Swapping side chains on a nanobody against an AraC family regulator

The target is an AraC family transcriptional regulator from Alphaproteobacteria, possibly a single domain of it: MLKDALIYDARGNPIRQHHKVNSRDWDEIRDWSNRVYMPYRVAPTGAAATPASTMHSARVGRIIVTRFAYGIPVRVQDWSEDAGNAVVLTTIAGNARHAATARQFEDTGIGESFVADCSRIDHLIDFDPDHLQLNLTIPHAVLEQACRDWLGFVPGDALWQHKCRIGGRARPGSR

The starting binder is a nanobody, numbered sequentially along its chain: DVQLVESGGGLVQPGGSLRLSCAASESIADFLKVAWYRQGPGEQRELVAVIYYDDQIRYADSVKGRFTISRDNAKNMVYLLMSNLRPEDTAVYYCNRGRRKPWGQGTQVTVSS

Modelled complex:
């Protein structure tokens, strides 16, 4: 079921209203990822230079849900500044390795998530060739309104200077 | 908490060379990257060169072949060797861990005929 997210409904019928693309063209992939996330740099880390990407997206209110794979090993880094989004990145196949420093590496395997505003922290992610991600891209304003509704105030920018792992063991704090 | 201090700027003639230095208050071996940026009068700050923790290097097209970024982890220093300087290289140069505030004071490079 989770591997079928954004492709099929609960009855197994294709979901026609989702925007999905399968691509081997870096220009198409980067154009799509810029629209659903933000600009960032991506480069192959292994011998394969041609991706075999799967790219599905849907909008739920102001939140973008994506199902995404590069199909080759890649490194992503250098996200654009002031994107104004937090991303919940969940691994649904394969493995992703995250780094906040040159010494602090942490993996997310199947069912594990990272939550971060990539535009406000220095980090990188290495994706295995079979990595498949299911992401929520959540504007800061949405999170701020939820905080206002529940807490009565909006936490300061320090909140966005951290990243945290969900669904796994405790991780080192972000810097 | 991390301080990066730029130095080595100055006035130089076209075709000349300068070496800029970036001194860090913490170990640069722990940084994912250190980059040089520059900002000319009335311009946006732009990336010039970046060196990553695994020694991969990237340059802006405008400086490729003329500038060399390097680091010395033992001295906690990152360098930018600028050769064959042109008037359009005139700018305040900054080093940073990746566009992270606060920025340093920078070091002025002026290329004047």
């Amino acid at each position: 079921m989770l591997k079928d997210a954004l492709i099929y409904d609960a009855r197994g019928n294709p979901i026609r209203q989702h925007h999905k693309v399968n691509s081997r063209d870096w220009d198409e992939i980067r154009d799509w990822s810029n629209r659903v996330y933000m600009p960032y740099r991506v480069a192959p880390t292994g011998a394969a230079a041609t991706p075999a990407s799967t790219m599905h997206s849907a909008r739920v209110g102001r939140i973008i849900v994506t199902r995404f794979a590069y199909g080759i090993p890649v490194r992503v880094q250098d996200w654009s500044e002031d994107a104004g989004n937090a991303v919940v990145l969940t691994t649904i196949a394969g493995n992703a390795r995250h780094a906040a420093t040159a010494r602090q590496f942490e993996d997310t395997g199947i069912g594990e998530s990272f939550v971060a505003d990539c535009s406000r922290i220095d980090h990188l992610i290495d994706f295995d060739p079979d990595h498949l991600q299911l992401n929520l891209t959540i504007p800061h304003a949405v999170l701020e309104q939820a905080c206002r509704d529940w807490l009565g105030f909006v936490p300061g920018d320090a909140l966005w200077q951290h990243k945290c792992r969900i669904g796994g063991r405790a991780r080192p704090g972000s810097r | 908490d991390v301080q990066l201090v730029e130095s080595g700027g100055g006035l130089v003639q076209p075709g000349g060379s300068l070496r800029l230095s970036c001194a860090a208050s913490e170990s640069i071996a722990d940084f994912l990257k250190v980059a040089w940026y520059r900002q000319g009068p009335g311009e946006q700050r732009e990336l010039v060169a970046v060196i990553y923790y695994d020694d991969q290097i990237r340059y802006a097209d405008s400086v490729k072949g003329r500038f060399t970024i390097s680091r010395d982890n033992a001295k906690n220093m990152v360098y930018l060797l600028m050769s064959n300087l042109r008037p359009e290289d005139t700018a305040v140069y900054y080093c940073n861990r990746g566009r992270r505030k606060p920025w340093g004071q920078g070091t002025q490079v002026t290329v004047s005929s």

All structures and effects described here are computed predictions of the interface, not measurements.

What happens when the binder's CDR2 takes a swap of Q to Y at position 56? Result: predicted binding is greatly reduced. Q56 only grazes target R75, and with Y56 the binder has no reliable placement. So slight a contact does not explain the drop.

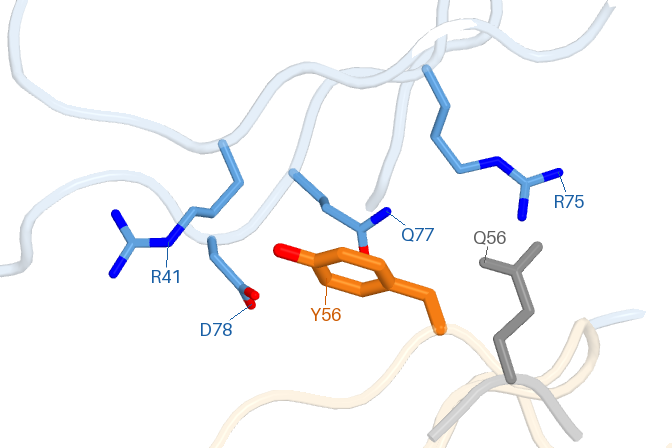
Q to Y at position 56 near target R41, R75, Q77 and D78, with the old side chain gray, the new one orange and target residues blue. Here and below, any dashes link polar atoms that lie close in one sampled model; the text follows the consensus of the predictions, so the two can differ.

How does the binder fare with L to K at position 32, Y to L at 52, Y to K at 53 and R to K at 97? Result: it ranks far lower than the starting design, still the reference, and its pose is uncertain. In CDR1, L32 nestles against target A99 to T101 and D122 to L124, where a charge may be unwelcome. In CDR2, Y52 hydrogen-bonds to target R41 and D78, and Y53 to target R75. No single swap can be blamed.

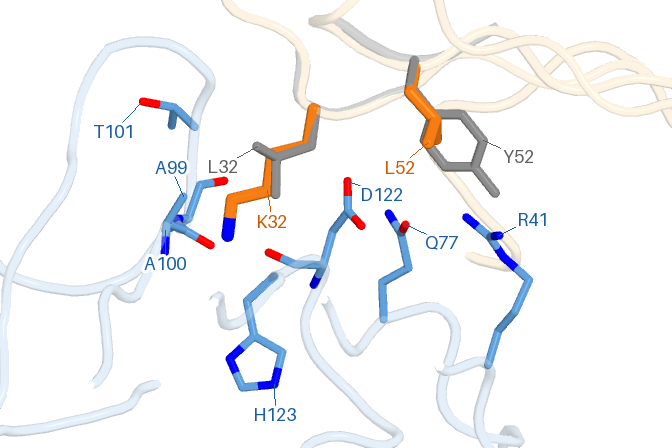
L to K at 32 and Y to L at 52, overlaid on the earlier pose near target R41, Q77, A99 to T101, D122 and H123.

What about Y to T at binder position 52 alone? Result: the swap is computed to be unfavorable, and no dependable pose emerges. The short threonine probably cannot reproduce tyrosine's hydrogen bonds to target R41 and D78 or its packing against target Q77.

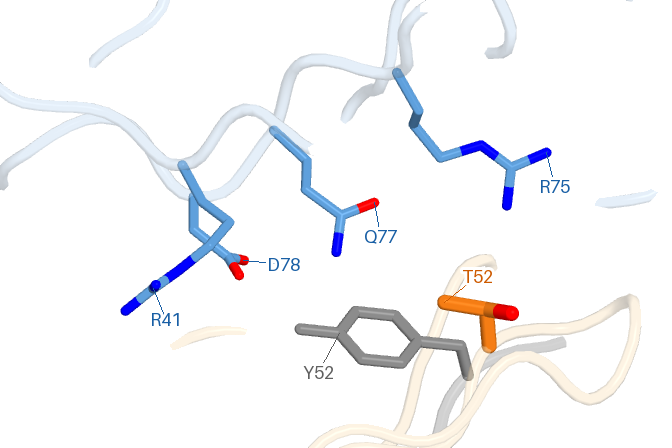
Y to T at 52, near target R41, R75, Q77 and D78.

What follows from D to H at position 30, D to E at 54 and G to R at 98? Result: predicted binding is improved, and this design becomes the reference. Binder H30 keeps the backbone hydrogen bond to target A102 and trades a salt bridge with target R103 for a hydrogen bond. Binder E54 preserves the salt bridge to target R75.

In CDR3, G98 had no lasting contact, whereas R98 pairs with target E81 and hydrogen-bonds to the target backbone from C118 to R120. A long, positive side chain plausibly suits this acidic spot with its available backbone, though the step does not isolate its effect.

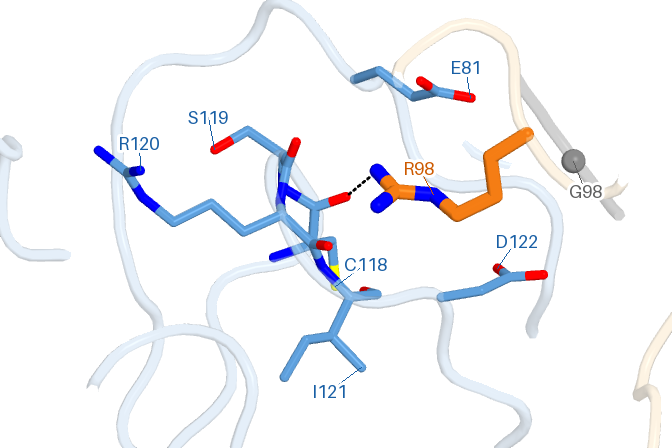
G to R at 98, near target E81 and C118 to D122.

Does K to R at position 33, in CDR1, change anything? Result: the binder is predicted to bind much more weakly. K33 forms salt bridges with target D78 and D122, while the R33 variant cannot be placed with confidence. The charge is unchanged, so arginine's broader tip may fit poorly in this setting.

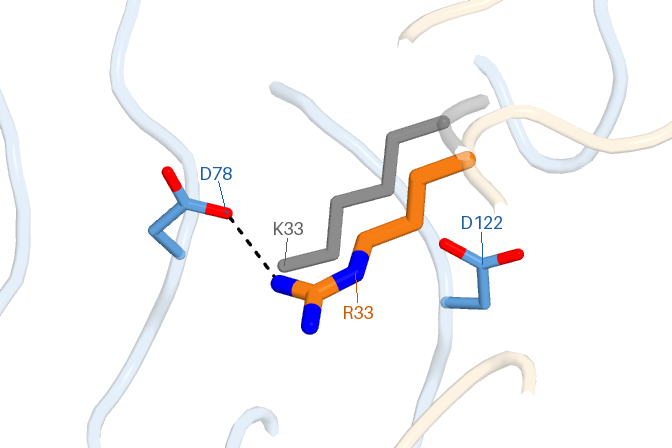
K to R at 33, near target D78 and D122.

Suppose K to R at position 33 comes with Q to Y at 56, R to K at 99 and K to E at 101? Result: the combination ranks higher and becomes the reference. The pose shifts, and binder R33 pairs with target E81 and D122. Binder Y56 lies against target R41, Q77 and D78 and hydrogen-bonds to D78, where glutamine hardly made contact. Binder K99 reaches the backbone of target W79 and C118, while binder E101 merely brushes target Q161. The binder's framework Y37 also gains a hydrogen bond to target E81.

R33 and Y56 each ranked far lower when tried alone, so their value appears to depend on their neighbors and the pose.

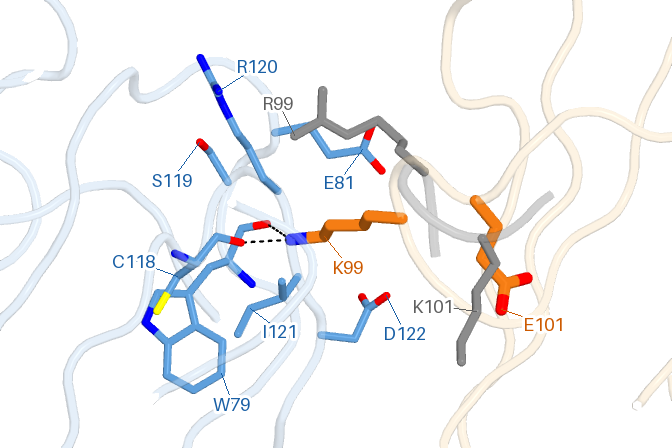
R to K at 99 and K to E at 101, with the old binder overlaid on the new pose, near target W79, E81 and C118 to D122.

What is the effect of H to D at position 30, Y to Q at 56 and K to R at 99? Result: these swaps are expected to reduce affinity sharply, and the pose is unresolved. They remove the histidine at target R103, the ring against target R41, Q77 and D78, and the lysine at target W79 and C118. All restore starting residues, again suggesting that context matters.

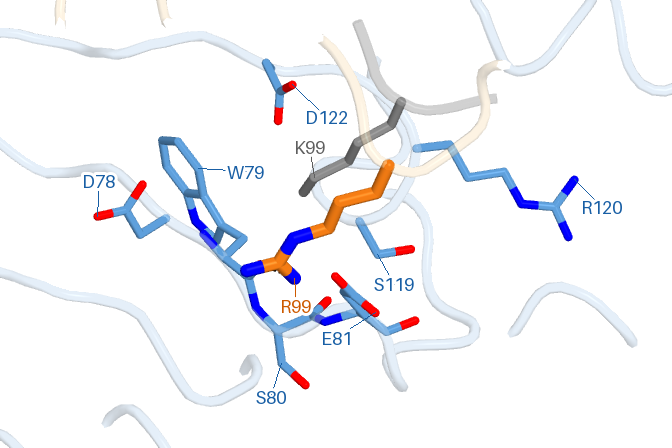
K to R at 99, near target D78 to E81, S119, R120 and D122.

How do A to E at position 29, L to K at 32, Y to H at 52 and E to Y at 101 fare? Result: the design ranks far lower, without a trustworthy pose. Binder A29 and E101 are peripheral, but binder Y52 rests on target Q77 and D78, and binder L32 on the patch around target A100 and L124. Lysine at 32 is a suspect again, though still not isolated.

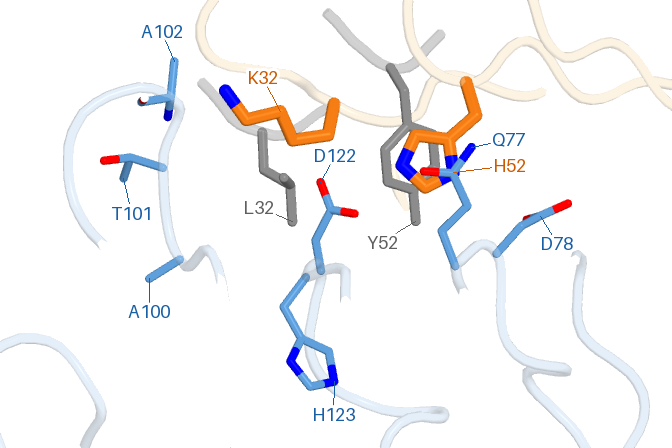
L to K at 32 and Y to H at 52, near target Q77, D78, A100 to A102, D122 and H123.

What does H to E at position 30 do? Result: predicted binding is strongly reduced, and the binder's placement becomes uncertain. H30 both packs against and hydrogen-bonds to target R103. Glutamate could in principle pair with that arginine, as the starting aspartate did, so shape may matter more than charge here.

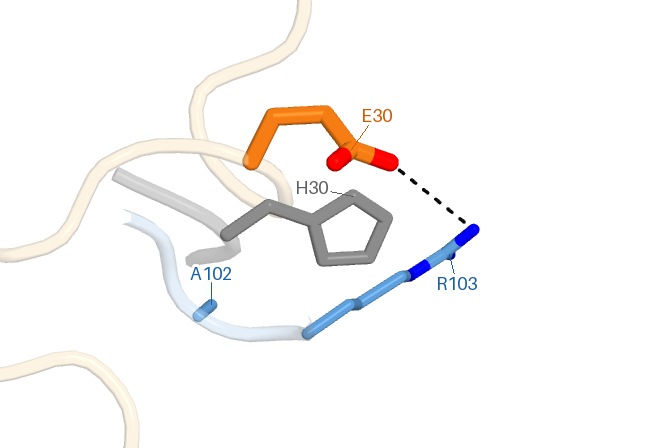
H to E at 30, near target A102 and R103.

And H to R at position 30, with F to W at 31 and R to P at 98? Result: the set is computed to be highly unfavorable, with no credible pose. Binder R30 could repel target R103, and proline could distort CDR3. Binder F31 and R98 have only faint contacts in the reference, which say little about their part.

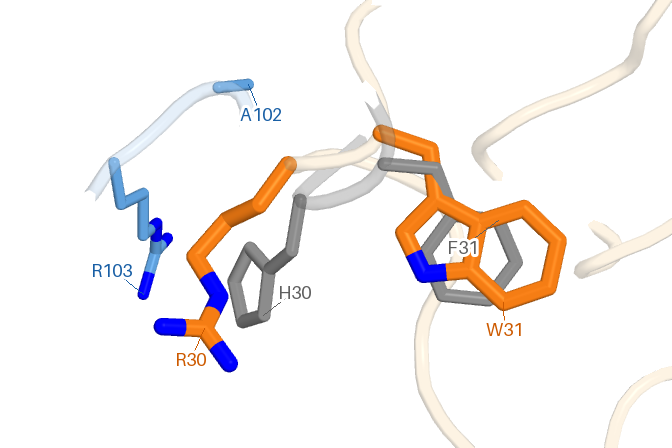
H to R at 30 and F to W at 31, overlaid on the earlier pose near target A102 and R103.

What comes of E to P at position 101, in CDR3? Result: predicted binding is essentially unchanged, and the reference stays. The glancing contact with target Q161 disappears. Binder R100 loses its packing on target R120 but also escapes that like charge, so the effects may cancel.

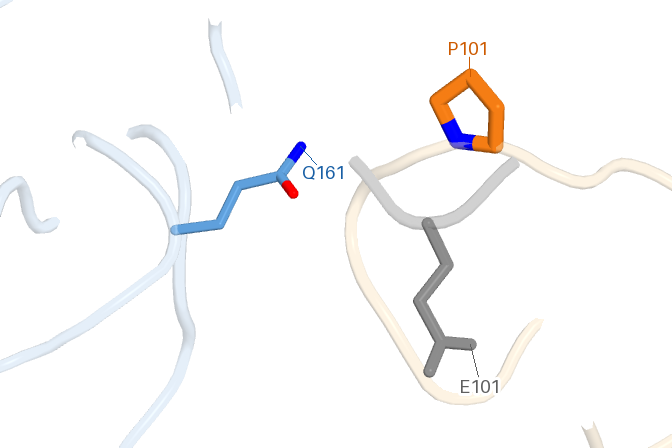
E to P at 101, near target Q161.

How does the binder respond to Y to P at position 52? Result: it is predicted to bind far more weakly, and no clear pose is found. Proline removes the packing on target Q77 and D78 and the hydrogen bond to D78's backbone. Its rigid ring may also strain CDR2.

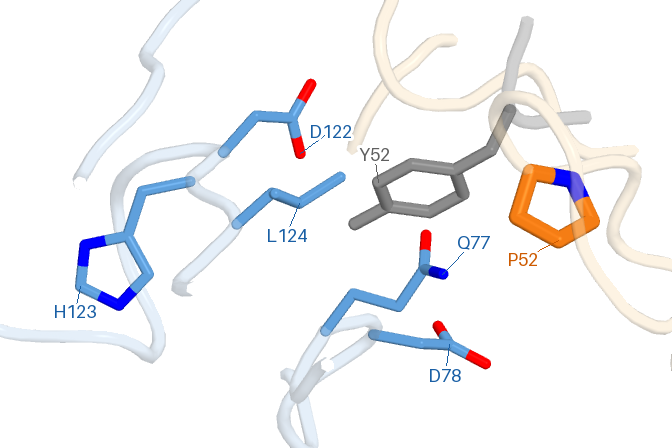
Y to P at 52, near target Q77, D78 and D122 to L124.

What about R to K at position 33, Y to R at 56 and K to R at 99? Result: the design ranks much lower. In a shifted pose, binder K33 pairs with target D78 instead of E81 and D122, and binder R99 also turns to D78. Binder R56 moves to target T45 and sits near the like charge of target R75. Binder Y37 loses target E81. That repulsion and the lost E81 contacts may both contribute.

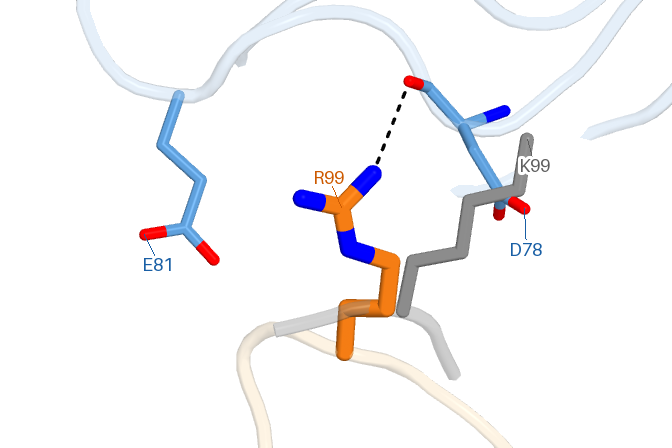
K to R at 99, with the old binder overlaid on the new pose, near target D78 and E81.

What happens with L to A at position 32, V to T at 50 and R to L at 98? Result: the swaps are expected to reduce affinity greatly, and the pose is undetermined. Binder V50 and R98 only skim the target. Alanine at 32 probably underfills the space between target A100 and L124, although its share is unknown.

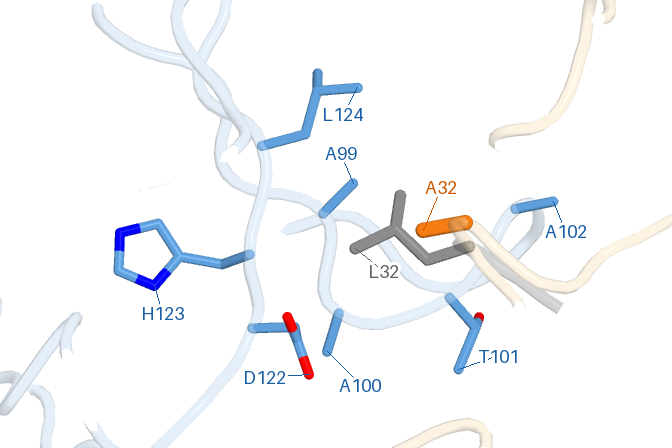
L to A at 32, overlaid on the earlier pose near target A99 to A102 and D122 to L124.

How do F to A at position 31, Y to R at 53 and R to F at 98 turn out? Result: predicted binding is severely reduced, with no firm placement. Binder Y53 leans on target A102, and arginine there would bring a charge to a nonpolar contact. Losing binder F31 might also loosen CDR1, but the cause remains open.

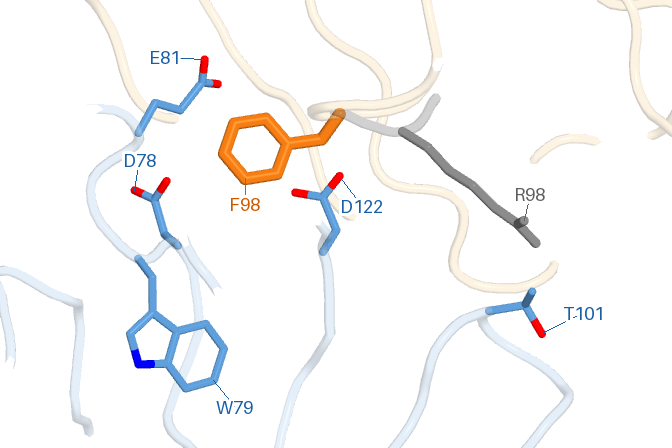
R to F at 98, overlaid on the earlier pose near target D78, W79, E81, T101 and D122.

What does Y to G at position 52 do? Result: it is expected to enhance affinity, and this design becomes the reference. Binder G52 scarcely meets target Q77, but binder L32 adds packing on target A99 and A102, and binder R33 exchanges target D122 for D78. Since threonine and proline both ranked lower, a smaller side chain is evidently not enough. Glycine's flexibility, or the room it leaves, may let its neighbors settle.

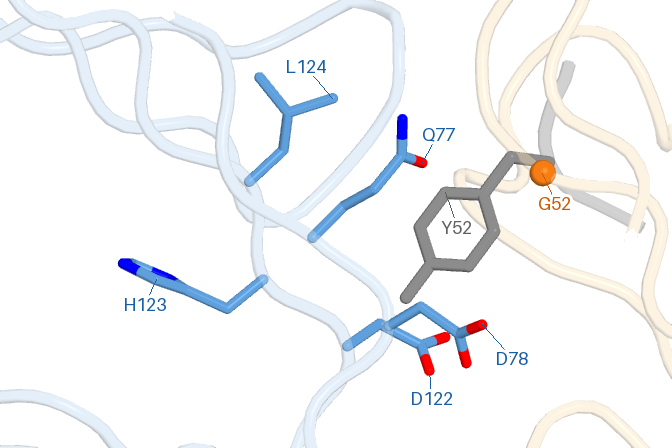
Y to G at 52, near target Q77, D78 and D122 to L124.

This design is the best overall and ranks far higher than the start, with moderate confidence in its predicted interface. It carries H30, R33, G52, E54, Y56, R98, K99 and E101: DVQLVESGGGLVQPGGSLRLSCAASESIAHFLRVAWYRQGPGEQRELVAVIGYEDYIRYADSVKGRFTISRDNAKNMVYLLMSNLRPEDTAVYYCNRRKREPWGQGTQVTVSS

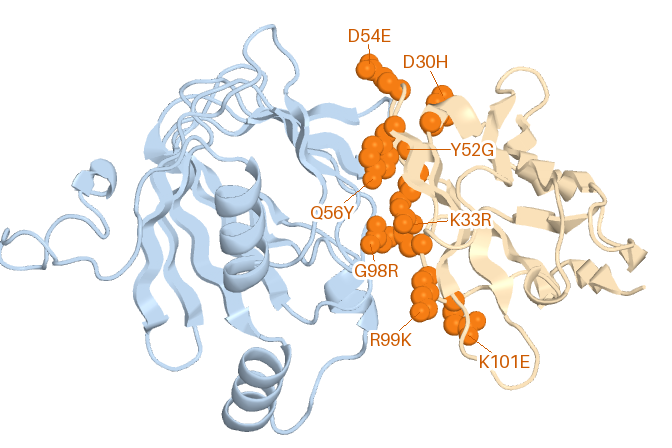
The final complex, with the target pale blue, the binder pale orange and side chains that differ from the start as orange spheres.

The predictions favor a binder with leucine at 32 against target A99 to A102 and D122 to L124, and tyrosine at 53 against target R75, A102, F105 and L124. They favor histidine at 30 beside target R103, an acid at 54 for target R75, and, in this pose, tyrosine at 56 across target R41, Q77 and D78 with glycine at 52. The target's acidic D78 and E81 are met by binder R33, R58 and R98, with binder Y37 and K99 also contacting E81. Many of these preferences come from grouped swaps and remain tentative.

The predictions argue against glutamate at 30 and proline or threonine at 52, and less directly against shrinking L32 or putting a positive charge at 32, 53 or 56. Even exchanging lysine and arginine calls for care, because the favored choice appears to depend on the surrounding residues.